Side-chain replacements in a minibinder against RecX

The binder covered a mostly helical surface of the regulatory protein RecX from Desulfobacter, where aromatic and leucine side chains lie beside a serine- and proline-bearing turn and a few charged residues. All structures and binding effects described here were inferred by computation, not observed.

Target sequence: MSVEKAYQKALGYLSKSPKTIRQMKKYLTDKGYDGNIIDQVIVQLSNFNYLDDRAFARGFIESRIRYKPKSVFALGFELRKKGIDPALAEELLSVYKDEDLALKAVETKKQSWNSLDESECRKKIINYLRYRGFDYSVCQTVCRIFQTEP

Starting binder, 69 residues: QAREIFNELARRAGGLNKRVRKAEKRTRRFLKRESKPGTPRSNQLMTIALPRLHLLILRERERERERER

Structure prediction before any mutation:
């Protein structure tokens, strides 16, 4: 098993989607490469900026916020599961507020929930946002805003 | 940085076949459209498109060496 072959496998893995350093190490370990070869491949990939945990985390957060907003805590948890350092995740998420994310999350539901009475609408908002990881105080704030906007 | 990496890959691609030149042109076009580091397109170029071109170059060089034996 050679560094050149491991490097080619790594490039193939990267060609499908971005990867974290932890994901790459696991992939190469699962393919049977020893730690010395894996370390060399990681260095070579990093020299070409093909592994960049900061860039990965930024892209992940932006994609989630655009298509599937969740609480800051839930996003941080997902990033940790991907192998992103908690300090880096905290740094990148510091510019977001749960209230803004929660409002964005319910925006697509506005038309279907506008016709409900106040009690039913409140139940829908709370259940939906709790499922996405928002705490109750954020849910209450969103309910006030949703029901008082013209 | 993406341009520097692309330029290095383009040097390594020199003298290879049409498939590699076509892939090089597609990647150059994608790089010209990217105007801002750190954007989703810039991240995609660095983490997907450049590794894809790099792998193609390595495989075509291996085939070339096998033919010259």
């Amino acid at each position: 098993m050679s560094v050149e072959k491991a490097y080619q496998k790594a490039l193939g893995y990267l060609s499908k989607s971005p990867k974290t350093i932890r994901q790459m190490k696991k992939y190469l370990t699962d393919k049977g490469y020893d730690g010395n070869i894996i370390d060399q491949v990681i260095v070579q990939l990093s020299n070409f900026n093909y592994l960049d945990d900061r860039a990965f985390a930024r892209g992940f957060i932006e994609s989630r916020i655009r298509y599937k907003p969740k609480s800051v805590f839930a996003l941080g948890f997902e990033l940790r599961k991907k192998g992103i350092d908690p300090a880096l995740a905290e740094e990148l998420l510091s510019v977001y507020k749960d209230e803004d994310l929660a409002l964005k999350a319910v925006e697509t539901k506005k038309q279907s929930w506008n016709s409900l009475d106040e009690s039913e609408c409140r139940k829908k908002i709370i259940n939906y946002l709790r499922y996405r990881g928002f705490d109750y105080s954020v849910c209450q704030t969103v309910c006030r805003i949703f029901q008082t906007e013209p | 940085q993406a341009r520097e990496i692309f330029n290095e890959l383009a040097r390594r691609a020199g003298g290879l076949n049409k498939r590699v030149r076509k892939a090089e042109k597609r990647t150059r076009r994608f790089l010209k459209r990217e105007s801002k580091p750190g954007t989703p397109r810039s991240n995609q170029l660095m983490t997907i498109a450049l590794p894809r071109l790099h792998l193609l170059i390595l495989r075509e060089r291996e085939r070339e060496r096998e033919r010259e034996r």

In the starting model, the binder's third helix ran across target Y7, L11, L14, S15, P18 and Y50, while its first helix rested against target F48 and Y50. Every replacement below was made in the binder, on the best design so far.

(1) The first mutant combined Q1->L, R52->T and H54->Y. Q1 had grazed target N49, and R52 had hydrogen-bonded to the backbone of target S15. H54 had sat among target Y7, L11, F48 and Y50, hydrogen-bonding to the last. The mutant was predicted to be a far worse binder than the starting design. No reliable pose emerged; threonine may be too short to reach S15, and tyrosine too large for the histidine's site.

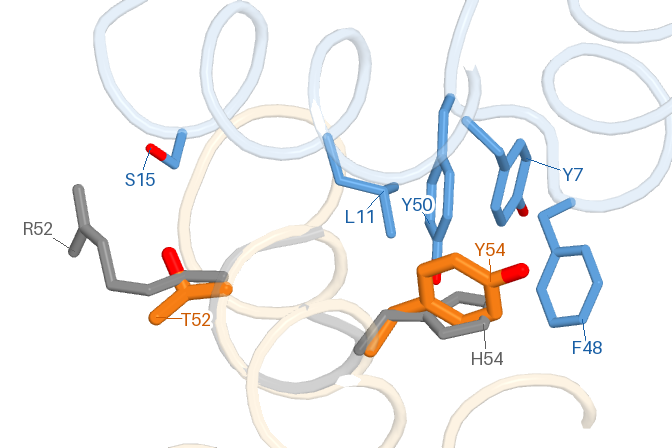
H54->Y and R52->T, overlaid on the earlier pose near target Y7, L11, S15, F48 and Y50, with old side chains gray, new ones orange and target residues blue. Dashes in these pictures mark polar contacts in a single prediction; only those that persist from model to model count as bonds in the text.

(2) G38->Y, I48->H and L55->M came next. G38 had no stable contact, I48 had lain against target S15, S17 and P18, and L55 against target Q8 and L11. With these replacements, the modelled binder held the target much less firmly. H48 hydrogen-bonded to the S15 backbone while binder R52 lost its bond there, suggesting competition. M55 kept only L11, Y38 stayed free, and binder P40 left target E62.

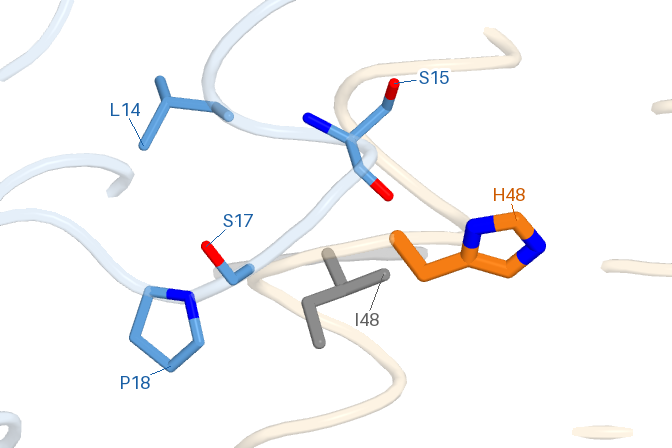
I48->H beside target L14, S15, S17 and P18.

(3) P51->N, R52->T and L55->M altered the residues covering target L14 and Y50, S15, and Q8 and L11, respectively. The mutant was expected to lose much of its affinity. It could not be placed with confidence, perhaps because a polar amide suited the hydrophobic surface poorly and the arginine's hydrogen bond was gone.

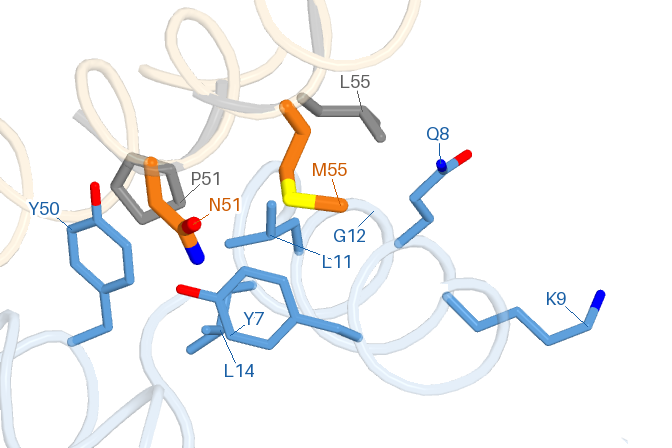
P51->N and L55->M, overlaid on the earlier pose near target Q8, L11, L14 and Y50.

(4) G38->N, L50->F and R65->Y replaced a free glycine, a leucine resting on target Y50 and an arginine brushing target E4. In predicted binding, this was a large step backward. F50 still met Y50, and the other new residues made no lasting contact. Binder R52 lost S15 altogether, so the bulkier ring may have shifted the helix.

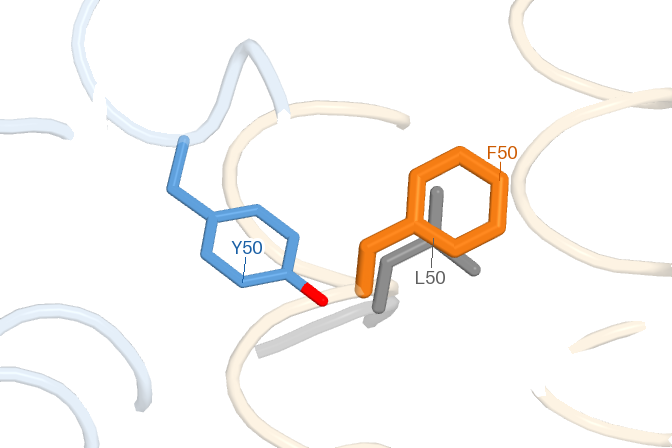
L50->F against target Y50.

(5) L9->Y, M46->T and R52->M were tried together. L9 had skimmed target F48 and Y50, M46 had touched target N49, and R52 had bonded to target S15. This mutant was computed to be a far poorer binder than the best design so far. Its pose was uncertain. Methionine has much of arginine's length but no side-chain hydrogen-bond donor, which may have contributed.

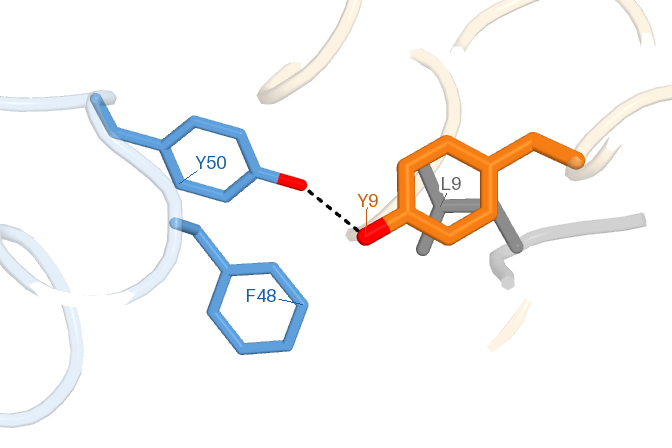
L9->Y near target F48 and Y50.

(6) R12->A, N43->R and I48->T changed residues that had grazed target F48, touched target A55, and covered target S15, S17 and P18, respectively. The binder was predicted to hold the target about as firmly as before, and the replacements were not kept. R43 formed a salt bridge with target E62, T48 preserved the isoleucine's contacts, and A12 had none. Gains and losses may have cancelled.

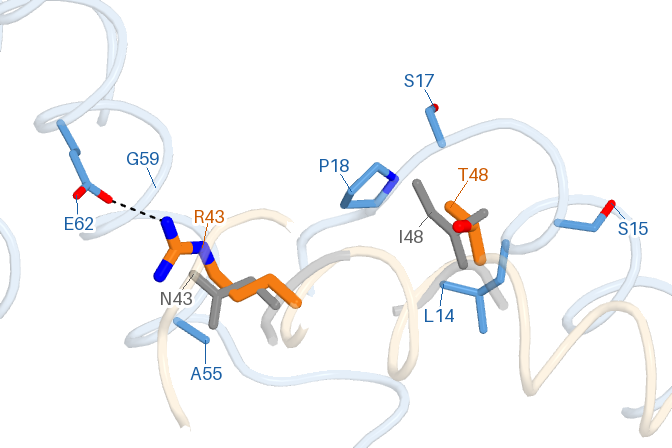
I48->T and N43->R with target S15, S17, P18, A55 and E62.

(7) The next mutant carried M46->R, L50->I and R59->Y. M46 had met target N49, L50 target Y50, and R59, only lightly, target Q8. A large loss of affinity was predicted. I50 remained on Y50, but neither R46 nor Y59 engaged the target. The lost contacts may have mattered, as may isoleucine's different branching.

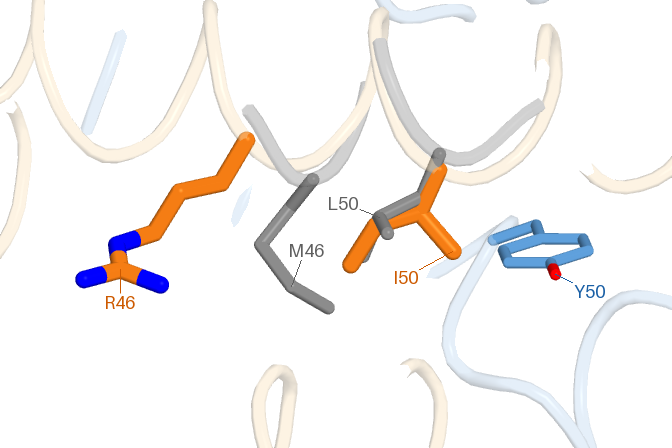
M46->R and L50->I near target Y50, with the old binder overlaid on the new pose.

(8) I48->T, at the turn containing target S15, S17 and P18, was paired with R69->Q at the binder's free end. For computed binding, this was an improvement, and the mutant became the best design so far. T48 kept S15 and S17 but released P18, while Q69 touched nothing. A small polar residue plausibly suits the serines, although the same replacement had brought no net gain in mutant 6.

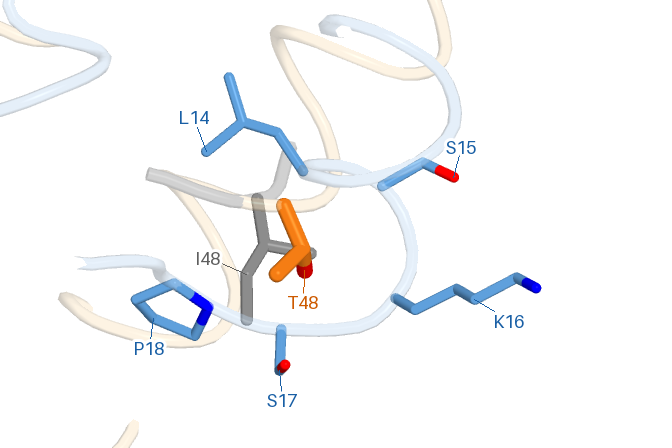
I48->T beside target S15, S17 and P18.

(9) L9->I and H54->N changed a marginal contact with target F48 and Y50 and the histidine lodged among target Y7, L11, F48 and Y50. The mutant was predicted to be a much worse binder. No dependable pose was found. Asparagine can hydrogen-bond, but probably cannot fill the space of a ring.

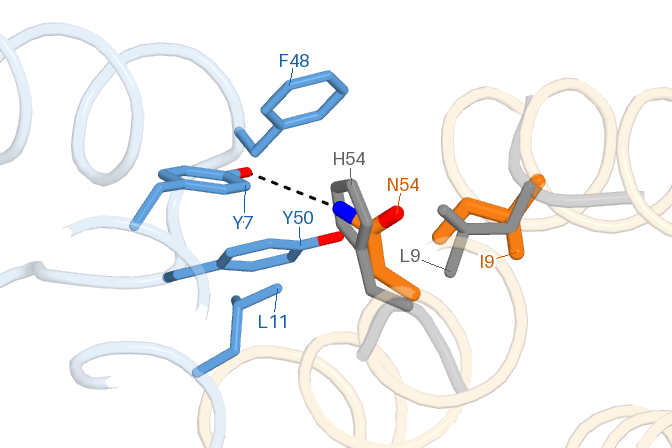
H54->N and L9->I near target Y7, L11, F48 and Y50.

(10) T48->W, R52->H and L58->N followed. T48 had touched target S15 and S17, R52 had bonded to S15, and L58 had lain on target Y7 and Q8. With these, the modelled grip was far weaker. W48 and H52 both touched S15, but the hydrogen bond was gone, and N58 lost Y7. Binder M46 regained target N49, while I5 left target Y50 and E8 left target F48, suggesting a disturbed fit across both helices.

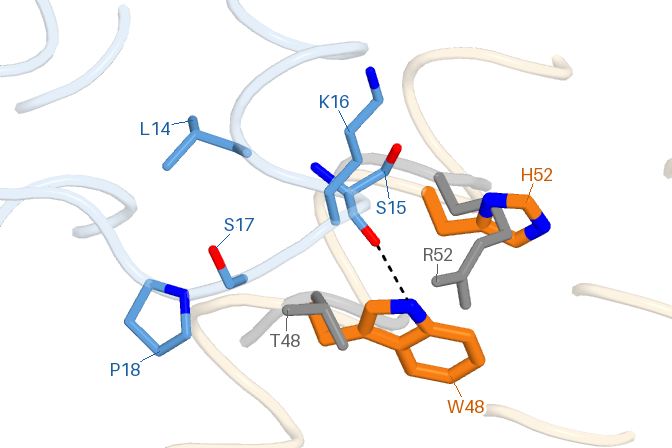
T48->W and R52->H beside target S15, S17 and P18.

(11) N7->R, Q44->N and P51->V replaced a residue with no steady partner, one on target P18, and one on target L14 and Y50. The mutant was expected to gain affinity, and all three replacements were carried forward. R7 stayed free, N44 kept P18, and V51 added target L11 and S15 to the proline's contacts. Binder P40 reached target R58 and T47 reached Y50, although T48 drew back from the serines and R41 approached the like-charged target R66. Valine may fill the hydrophobic patch better, and it restores a helical backbone NH, but it was not tested alone.

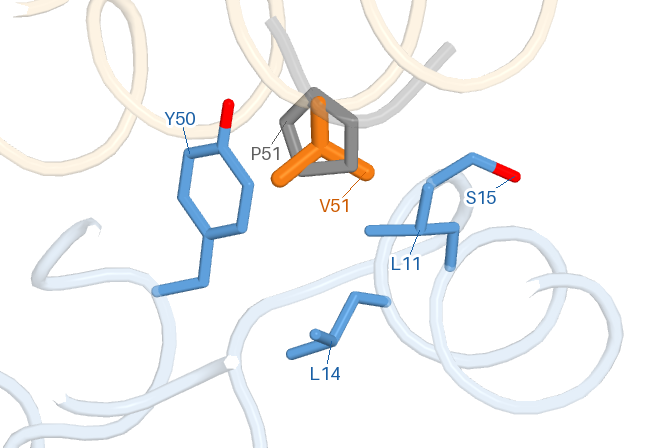
P51->V among target L11, L14, S15 and Y50.

(12) I5->Y, H54->M and L55->S affected the isoleucine on target F48, the histidine bonded to target Y50, and the leucine on target Q8 and L11. Predicted binding fell far behind the best design so far. The complex had no trustworthy pose. Methionine lacks histidine's ring and polar nitrogens, and serine would probably leave L11 uncovered.

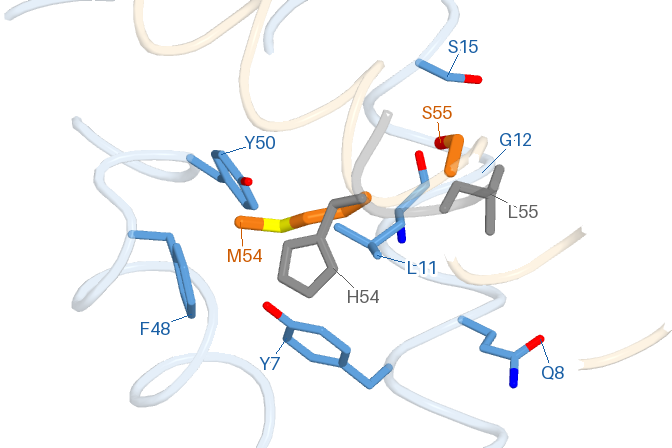
H54->M and L55->S, overlaid on the earlier pose near target Y7, Q8, L11, F48 and Y50.

(13) R41->Y, T48->I and V51->M were combined. R41 had made a backbone hydrogen bond with target E62 while lying near target R66, T48 had skimmed target L14 and S15, and V51 had covered target L11, L14, S15 and Y50. The mutant was computed to be a far worse binder. Y41 and I48 made no stable contact, and M51 lost S15. Binder P40, N44 and R52 also lost packing, as though the longer methionine had propped the helix away.

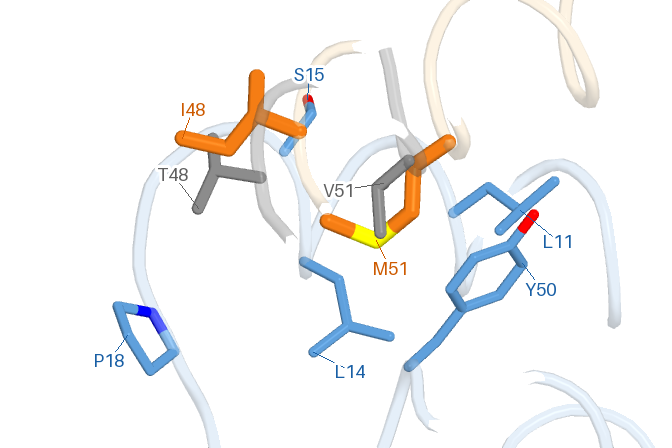
V51->M and T48->I near target L11, L14, S15, P18 and Y50.

(14) R12->S and L50->A shortened an arginine now resting on target F48 and a leucine now only brushing target Y50. The binder was predicted to hold the target much less firmly. S12 lost F48, as did binder E8, while A50 still brushed Y50. Covering F48 may matter, or the leucine may have supported the binder's own fold.

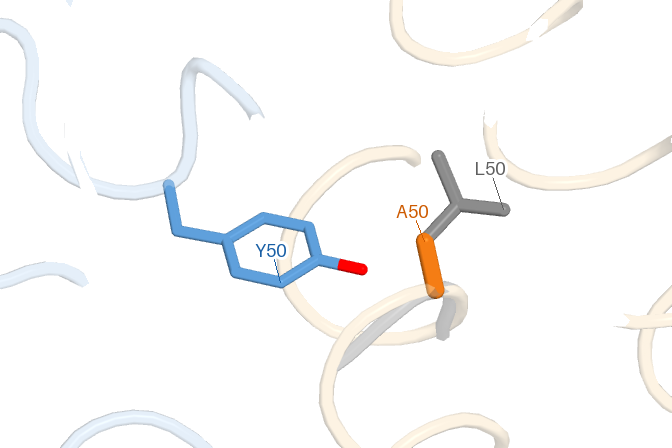
L50->A near target Y50.

(15) T47->V and H54->I changed a threonine lying on target Y50 and the histidine hydrogen-bonded to it. The mutant was expected to suffer a large drop in affinity. Again no pose was convincing, consistent with a site that needs polarity and a ring's shape as well as bulk.

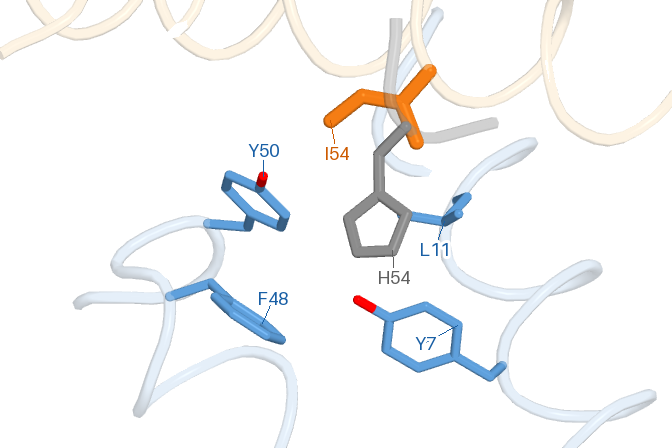
H54->I among target Y7, L11, F48 and Y50.

(16) A10->K, S35->A and P37->I altered residues in the first and second helices with no steady target contact. In modelled binding, this was a step forward, and the mutant became the best design so far. The new residues also stayed clear of the target. Binder N44 gained a hydrogen bond to the backbone of target A55, while R65 lost a salt bridge with target E4. The contacts do not readily explain the gain; steadier helices are one possibility.

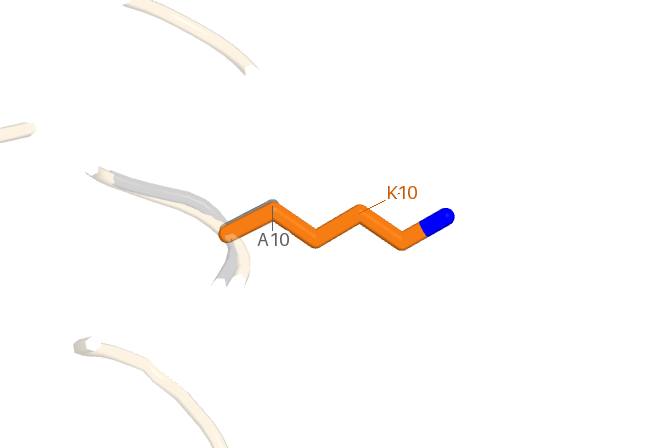
A10->K, with no target residue close enough to be drawn.

(17) L9->F, N44->G and E62->R were made together. L9 had grazed target F48 and Y50, N44 had touched target P18 and bonded to target A55, and binder E62 had formed a salt bridge with target K5. The mutant was predicted to be a worse binder and was not kept. F9 remained marginal, G44 lost the hydrogen bond, and R62 lost the bridge, probably through charge reversal. Binder I5 and L50 also left target Y50, and R12 left F48.

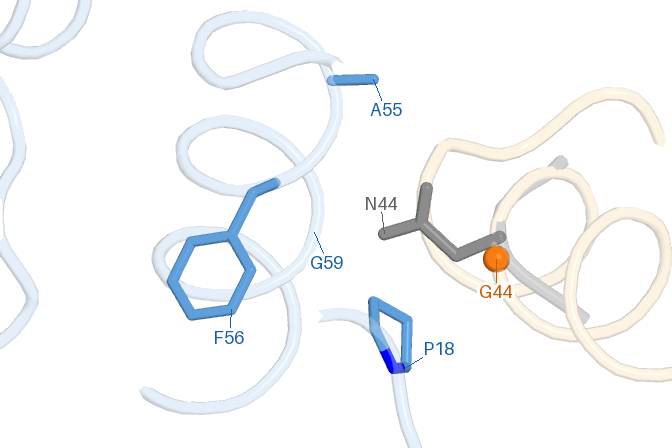
N44->G near target P18, A55, F56 and G59.

Mutant 16 was therefore the best overall, with a confidently modelled interface and far better predicted binding than the start. It carried N7->R, A10->K, S35->A, P37->I, Q44->N, I48->T, P51->V and R69->Q.

Final binder: QAREIFRELKRRAGGLNKRVRKAEKRTRRFLKREAKIGTPRSNNLMTTALVRLHLLILREREREREREQ

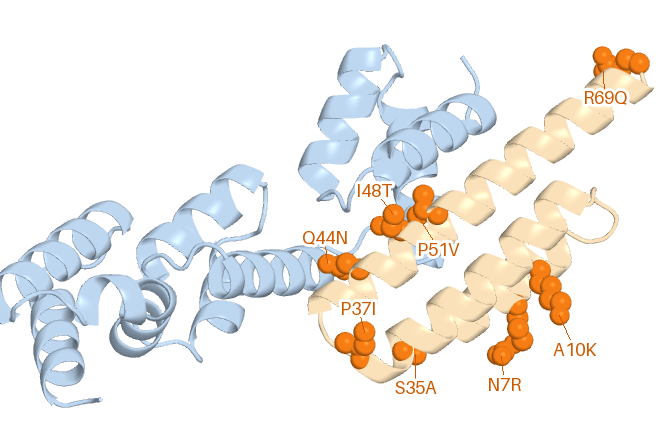
The final complex, with the target pale blue, the binder pale orange and side chains that differ from the start as orange spheres.

The predictions favored a binder with H54 among target Y7, L11, F48 and Y50, and with R52 hydrogen-bonded to the target S15 backbone. Every mutant that replaced either fared far worse, although each carried other replacements too. Around these residues, the models preferred compact valine at binder position 51, threonine at 48, and leucines at 50, 55 and 58 over target Y50, L11 and Y7. Binder I5, E8 and R12 covered target F48, while N44 and E62 made polar links to target A55 and K5. On this evidence, the changes to avoid were bulky residues at binder position 48, polar or long ones at 51, the loss of those leucines, and a positive charge facing target K5.